Redesigning an antibody Fv against a regulator of ribonuclease activity B domain-containing protein

The target, a regulator of ribonuclease activity B domain-containing protein from Sphaerotilaceae: MPTPPELLDRLANNDDPDAKVLAQMVELGADLSLPHVPEFAFDAADEAAAMSIAHALAELDFDVRIFGPEVDAPTWQVVAARRMIPDLDALMALSAQFEALAQTHGVVYDGWGAEIVD

The starting antibody Fv: VH: QVQLVQSGAEVKKPGSSVKVSCKASGGTSLNYAMSWVRQAPGQGLEYLGEVHMKYGKANYNKKFKGRVTITADKSTSTAYMELSSLRSEDTAVYYCARGRPSPNPESDRFQYWGQGTMVTVSS VL: DVVMTQSPLSLPVTLGQPASISCRSSQSLRYTQRNYRLNWFQQRPGQSPRRLIYKASIRASGVPDRFSGSGSGTDFTLKISRVEAEDVGVYYCMQGLHKPLTFGQGTKLEIK

This is the structural model for those sequences.
Amino acid sequence: MPTPPELLDRLANNDDPDAKVLAQMVELGADLSLPHVPEFAFDAADEAAAMSIAHALAELDFDVRIFGPEVDAPTWQVVAARRMIPDLDALMALSAQFEALAQTHGVVYDGWGAEIVD
Amino acid sequence: QVQLVQSGAEVKKPGSSVKVSCKASGGTSLNYAMSWVRQAPGQGLEYLGEVHMKYGKANYNKKFKGRVTITADKSTSTAYMELSSLRSEDTAVYYCARGRPSPNPESDRFQYWGQGTMVTVSS
Amino acid sequence: DVVMTQSPLSLPVTLGQPASISCRSSQSLRYTQRNYRLNWFQQRPGQSPRRLIYKASIRASGVPDRFSGSGSGTDFTLKISRVEAEDVGVYYCMQGLHKPLTFGQGTKLEIK
């Protein structure tokens, strides 16, 4: 099944960051009616903050991975993944939730992306 | 460590085309965009466009009116920038640059830069 | 296109003194809360640009801690706490949120 026409209409000329990611996925050939695995990224200045947000994300039933600083990455990265239909309303709700959660845990929400499914 | 190595300097006549290569080494992911930036002598930096190395999708700065083509060869981790209908004002150093891999590729750009390729356009 | 305006364009500084460079964007660079797509680059004479700061305030790997970035929305600042001889060069801000990506005009830092 192709991406729902109603969803395509909502993505057209939409400046919302989540809508822009979805529109780019469609340009790359994604079928948004299929499940994808969005990966939501958080940038943490230290290990304590990274572990704090990772624990909270795991309690929300996300698959969580933590990446420590490397030679070319000076901060910690926490990535939360979930298999879902990439619905615009669901992603906007998650983005709002993640911005609030990031503020509570002293980290920065860095947006998301997903492997293309067609 | 990621390294970006560009092709050598070129001297071109007005009206011709130039194709500059940029080979990335030292990384394992293609989930990033390779960007092209130029700098005319004594001038600032100007963005030309980019290509996603995994998916091959390009985006261009409209100022170049369709004269620029940016492509990716993911089998060799090499990006190419071709500029056609060359004019004397296209004389510049051309740089490739890329970010670190990220779930959101737009979140990290221009961490690694090539050495630059001088393109001189003269009659 | 988003216009990036740097001030000053020429910055003579005495060794060991602080330096400050302003960058203003014609549109907000806020991607998410506290995540601004503003970058700072240093270009030493004869070299490729080098990233100093990304997301307005995060130092890139290998950048000395005398460099710091701050700001939000449309107004951003790069500071060097104590200028050293190796800091001579041109400094550029760049916005990475709106296409096409755009740079400021550059600020030439010189030792007087």

Antibody residues are marked HC (heavy chain) or LC (light chain) and numbered sequentially along each chain; unmarked residues belong to the target. All structures and outcomes here are computed, not measured, with each effect judged from how a predicted interface is rated.

The site is rich in acidic residues. Initially, LC CDR1 lies along the Val108 to Gly113 strand and reaches the helix bearing Glu99 and Gln103. HC CDR3 meets the same strand and, with LC CDR2, the loop around Asp72, while HC CDR2 faces Leu28, Glu115 and Ile116. Each mutant is built on and compared with the best design so far, beginning with the starting Fv.

What does LC p.Tyr31Met do in CDR1?

Result: It is predicted to be neutral and is not kept. The tyrosine rests against Pro17 and Gly111, whereas methionine reaches only Pro17. Neighbouring contacts are both gained and lost, and the aromatic ring appears dispensable.

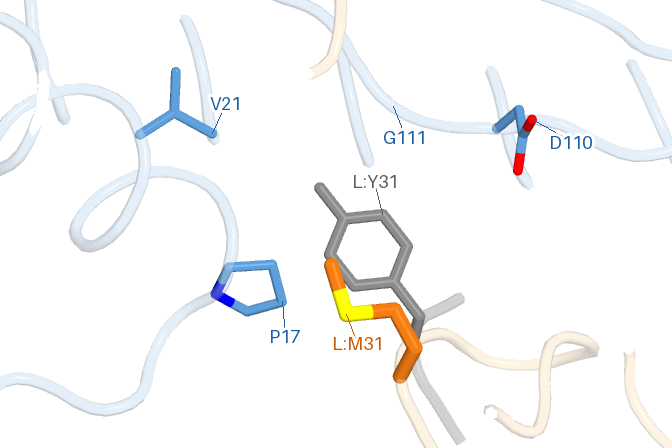
LC p.Tyr31Met near Pro17, Val21, Asp110 and Gly111, with the old side chain gray, the new one orange and target residues blue. Dashes in these pictures mark polar contacts in a single prediction; the text goes by what most predictions agree on, which may be fewer bonds.

How does LC p.Gln33Glu fare in the same loop?

Result: This replacement is predicted to be harmless, but glutamine stays. Glutamate gives up a hydrogen bond to Gln103 and brings negative charge near Glu99. The backbone hydrogen bond to Glu99 survives, which may explain the tolerance.

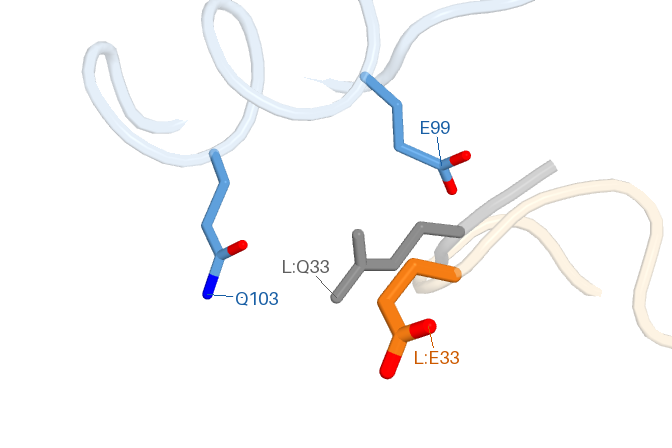
LC p.Gln33Glu beside Glu99 and Gln103.

What follows from HC p.Arg100Leu in CDR3?

Result: The effect is predicted to be neutral, and arginine remains. Leucine preserves the contact with Ala73 but cannot hydrogen-bond to the Asp72 backbone. That bond, like the contacts lost elsewhere, seems to matter little in this design.

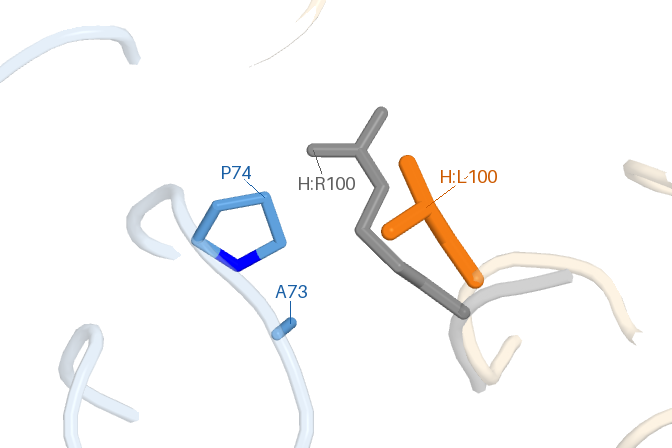
HC p.Arg100Leu near Ala73 and Pro74, with the old binder superimposed on the new pose.

What about HC p.Ala33Tyr in CDR1?

Result: Predicted to be beneficial, this mutant becomes the best design so far. Neither alanine nor tyrosine touches the target consistently, and LC Tyr31 loses its contact with Gly111, so the contacts do not explain the gain. The larger side chain might support nearby antibody loops.

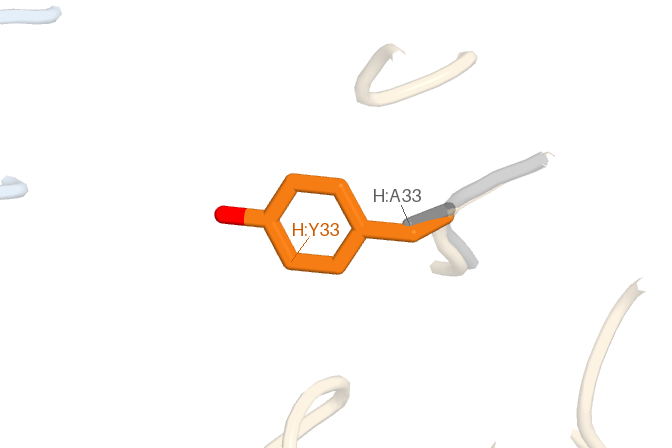
HC p.Ala33Tyr, with no target residue near enough to draw.

How does HC p.Lys54Tyr affect the design?

Result: It is predicted to be strongly deleterious and is discarded. This CDR2 lysine forms a salt bridge with Glu115, while tyrosine finds no lasting partner. The bridge from LC Arg30 to Glu99 also disappears. A positive charge facing Glu115 probably supplies an attraction that an uncharged ring cannot.

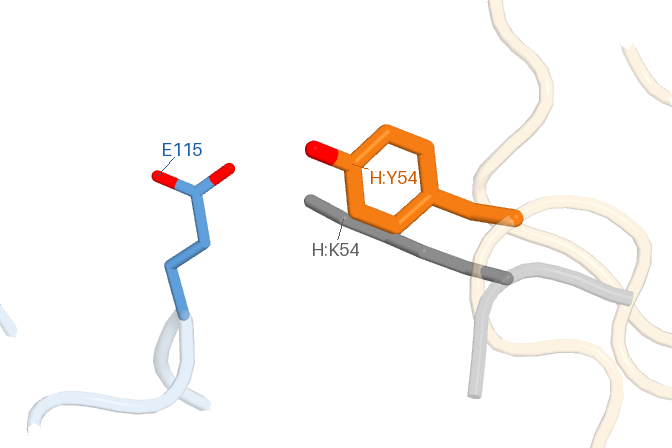
HC p.Lys54Tyr shown with Glu115.

What happens with HC p.Pro103Leu in CDR3?

Result: The replacement is predicted to be helpful and is carried forward. Proline contacts Glu39, Ala41 and Val79 and shares a backbone hydrogen bond with Gly113. Leucine still meets Glu39 but lies along Gly113, Ala114 and Glu115, and HC Tyr55 gains a hydrogen bond to Glu115. A closer fit to this stretch may account for the benefit.

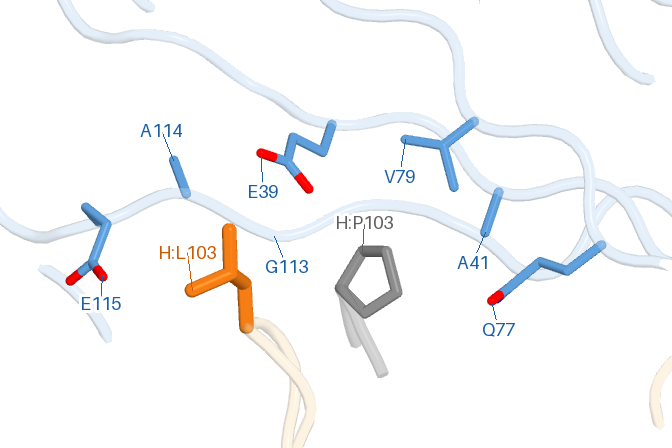
HC p.Pro103Leu among Glu39, Ala41, Val79, Gly113, Ala114 and Glu115.

Does LC p.Asn35Ser in CDR1 make a difference?

Result: It is predicted to be neutral, leaving the best design so far unchanged. Asparagine and serine each hydrogen-bond to Asp110, so either small polar side chain apparently serves.

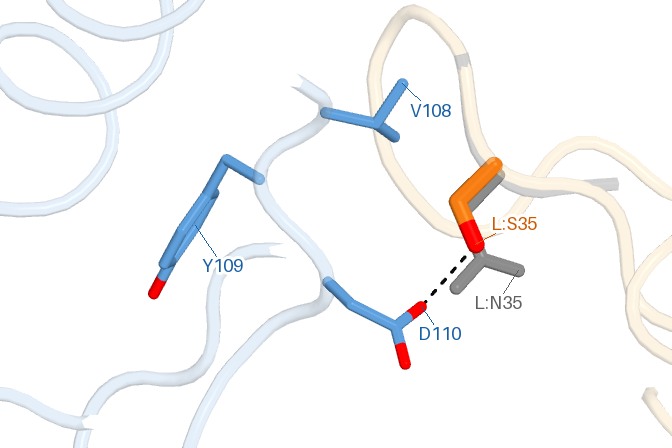
LC p.Asn35Ser next to Val108, Tyr109 and Asp110.

What comes of HC p.Glu106Phe + LC p.Asn35Ser + LC p.Ala60Asp?

Result: The combination is predicted to be beneficial, and all three replacements are kept. In CDR3, HC Phe106 trades glutamate's contact with Gln24 for contacts with Lys20 and Val21. LC Ser35 maintains the bond to Asp110, and LC Asp60 in CDR2 only grazes Pro74, where alanine had no regular contact. Elsewhere, HC Arg100 gains a salt bridge to Asp72.

Phenylalanine plausibly suits the valine and the hydrocarbon stem of the lysine. Serine alone made no difference, but the other two replacements are not tested separately, so neither can take the credit.

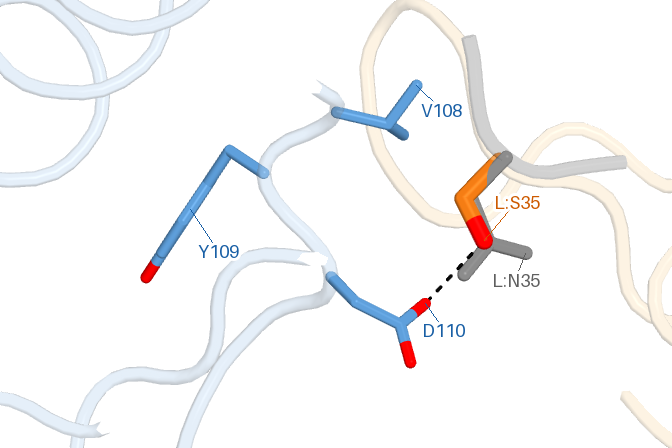
LC p.Asn35Ser within the combined mutant, shown with Val108, Tyr109 and Asp110.

What is the effect of LC p.Ser35Trp?

Result: This mutant is predicted to be very harmful and is dropped. Tryptophan leans on Val108 but forfeits serine's hydrogen bond to Asp110, and nearby LC Thr32 loses its hold on Asp110 and the Tyr109 backbone. Since asparagine and serine both work here, the bulky ring probably disturbs how CDR1 sits against the strand.

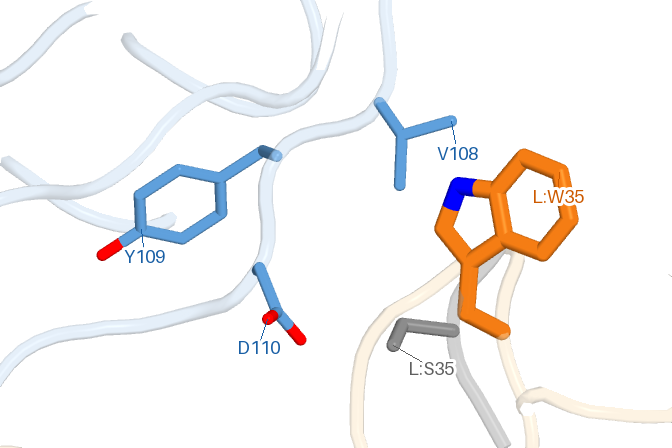
LC p.Ser35Trp alongside Val108, Tyr109 and Asp110.

How does LC p.Leu97Thr fare in CDR3?

Result: It is predicted to be harmless and is not adopted. Leucine only brushes Lys20, while threonine hydrogen-bonds to it through the backbone. LC Tyr31 meanwhile loses touch with Pro17, so small changes may cancel.

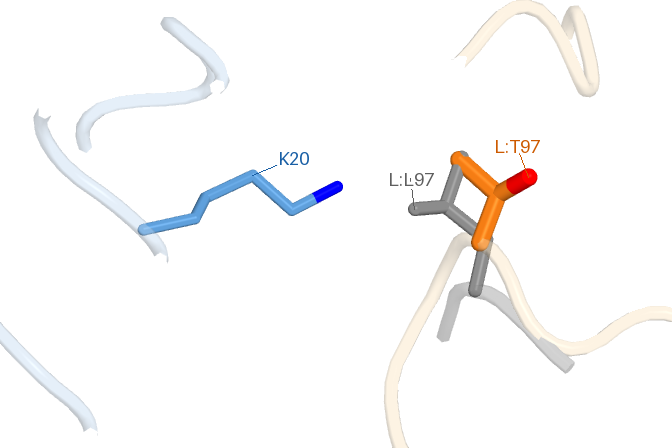
LC p.Leu97Thr shown with Lys20.

What do HC p.Lys57Trp + HC p.Gln111Tyr + LC p.Arg37Lys do together?

Result: The set is predicted to be deleterious, and none is kept. In CDR2, HC Trp57 adds Glu115 and Ile116 to lysine's contact with Leu28. In CDR3, HC Tyr111 exchanges a hydrogen bond to the Asp72 backbone for contact with Pro74. In CDR1, LC Lys37 fails to maintain arginine's salt bridge to Asp110 despite having the same charge.

The antibody also shifts on the target, and HC Lys54 loses its bridge to Glu115. The broken charge pairs may outweigh the added contacts, though no single replacement can be blamed.

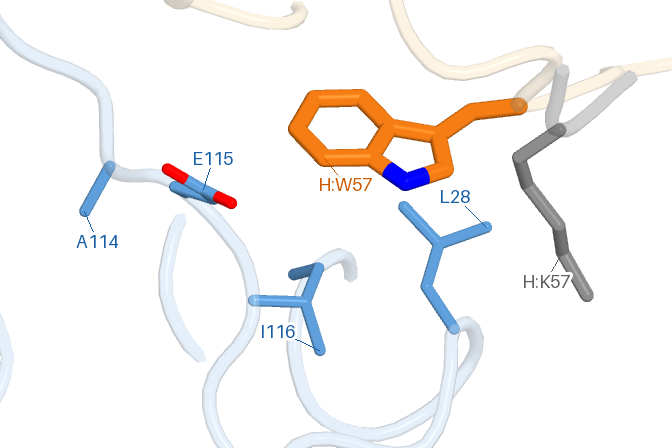
HC p.Lys57Trp near Leu28, Ala114, Glu115 and Ile116, with the old binder superimposed on the new pose.

What about LC p.Thr32Asp in CDR1?

Result: Aspartate is predicted to be highly deleterious, so threonine stays. Threonine sits against Tyr109 and Asp110 and hydrogen-bonds to the Tyr109 backbone. Aspartate loses these contacts and lies beside the similarly charged Glu99, while the bridge from HC Arg100 to Asp72 is also lost. Repulsion and a missing anchor on the strand are both likely causes.

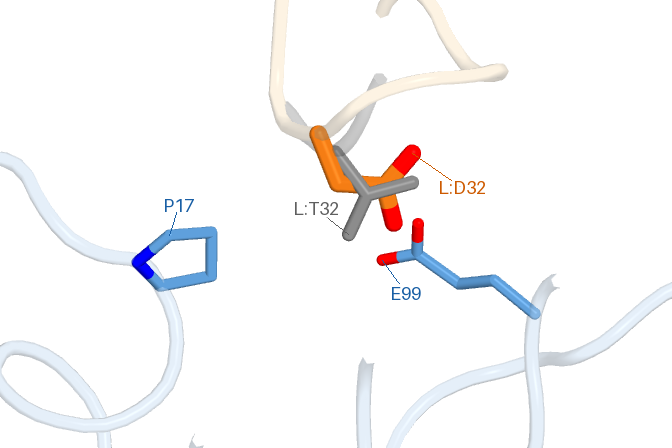
LC p.Thr32Asp near Pro17 and Glu99, with the old binder superimposed on the new pose.

How does the design respond to HC p.Asn104Val in CDR3?

Result: The replacement is predicted to be harmful and is set aside. Both residues contact Trp112, but valine cannot reproduce asparagine's hydrogen bond to the Asp110 backbone. HC Arg100 also loses its bridge to Asp72. Similar size without the polar amide appears insufficient.

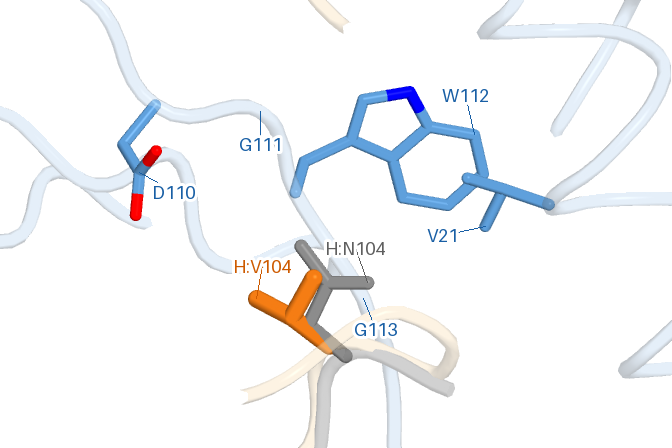
HC p.Asn104Val among Val21, Asp110, Gly111, Trp112 and Gly113.

What happens when HC p.Leu103Pro restores the starting residue?

Result: The reversal is predicted to be neutral, and leucine is retained. Proline now contacts Glu39, Gly113 and Ala114 as leucine does, missing only Glu115. Leucine's earlier advantage therefore seems to depend on the surrounding sequence, which has since changed.

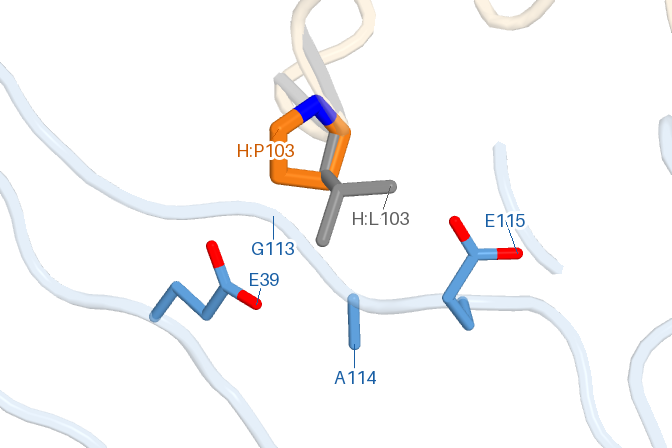
HC p.Leu103Pro beside Glu39, Gly113, Ala114 and Glu115.

What does LC p.Arg59His do in CDR2?

Result: It is predicted to be harmless, but is not carried forward. Either side chain makes only glancing contact with Pro74, suggesting that this position contributes little.

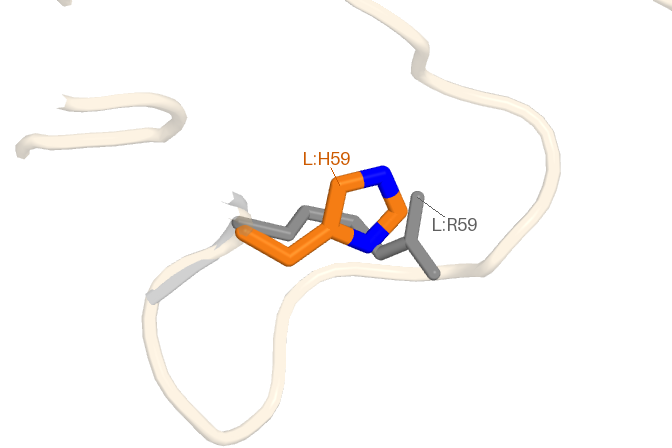
LC p.Arg59His, with no target residue near enough to draw.

How does HC p.Leu103Asn + LC p.Tyr31Phe + LC p.Arg34Tyr fare?

Result: Together these are predicted to be neutral, and the best design so far stands. HC Asn103 hydrogen-bonds to Glu39 and stays against Gly113 and Ala114, but leaves Glu115. LC Phe31 keeps Pro17 and swaps Gly111 for Val21, while LC Tyr34 keeps Val108 and loses Gln103. Hydrogen bonds from HC Asn31 and HC Tyr55 to Glu115 also disappear. Individual gains and losses could be masking one another.

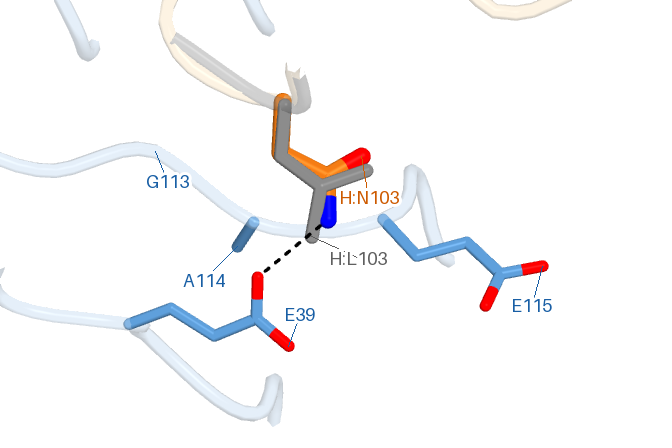
HC p.Leu103Asn beside Glu39, Gly113, Ala114 and Glu115.

Which design is best overall?

It carries HC p.Ala33Tyr + HC p.Pro103Leu + HC p.Glu106Phe + LC p.Asn35Ser + LC p.Ala60Asp. Relative to the start, this set is predicted to be strongly beneficial, and the interface is modelled with confidence.

Its sequence: VH: QVQLVQSGAEVKKPGSSVKVSCKASGGTSLNYYMSWVRQAPGQGLEYLGEVHMKYGKANYNKKFKGRVTITADKSTSTAYMELSSLRSEDTAVYYCARGRPSLNPFSDRFQYWGQGTMVTVSS VL: DVVMTQSPLSLPVTLGQPASISCRSSQSLRYTQRSYRLNWFQQRPGQSPRRLIYKASIRDSGVPDRFSGSGSGTDFTLKISRVEAEDVGVYYCMQGLHKPLTFGQGTKLEIK

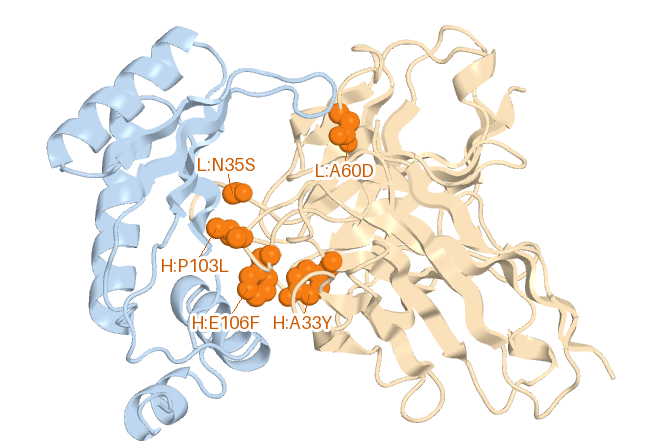
The whole final complex, with the target pale blue, the binder pale orange and side chains that differ from the start as orange spheres.

What does this target want from a binder?

The predictions favor compact, uncharged hydrogen-bonding side chains along the strand at Tyr109 and Asp110: threonine at LC 32, serine or asparagine at LC 35, and asparagine at HC 104. They also favor positive charges facing the target's acids, most clearly HC Lys54 opposite Glu115. LC Arg37 bridges to Asp110, and LC Lys55 to Asp43 and Asp110, though neither is tested alone.

Around these anchors, the favored design has tyrosine at HC 33, whose benefit seems indirect, and phenylalanine at HC 106 against Lys20 and Val21, supported only as part of a combination. In that setting, HC 103 takes leucine or proline about equally well. LC 31, 33, 59 and 97 tolerate the replacements tried, as does HC 100 in the starting design.

The predictions argue against an acid at LC 32, a bulky ring at LC 35, a nonpolar substitute for the amide at HC 104, and changes that cost HC Lys54 its pairing with Glu115.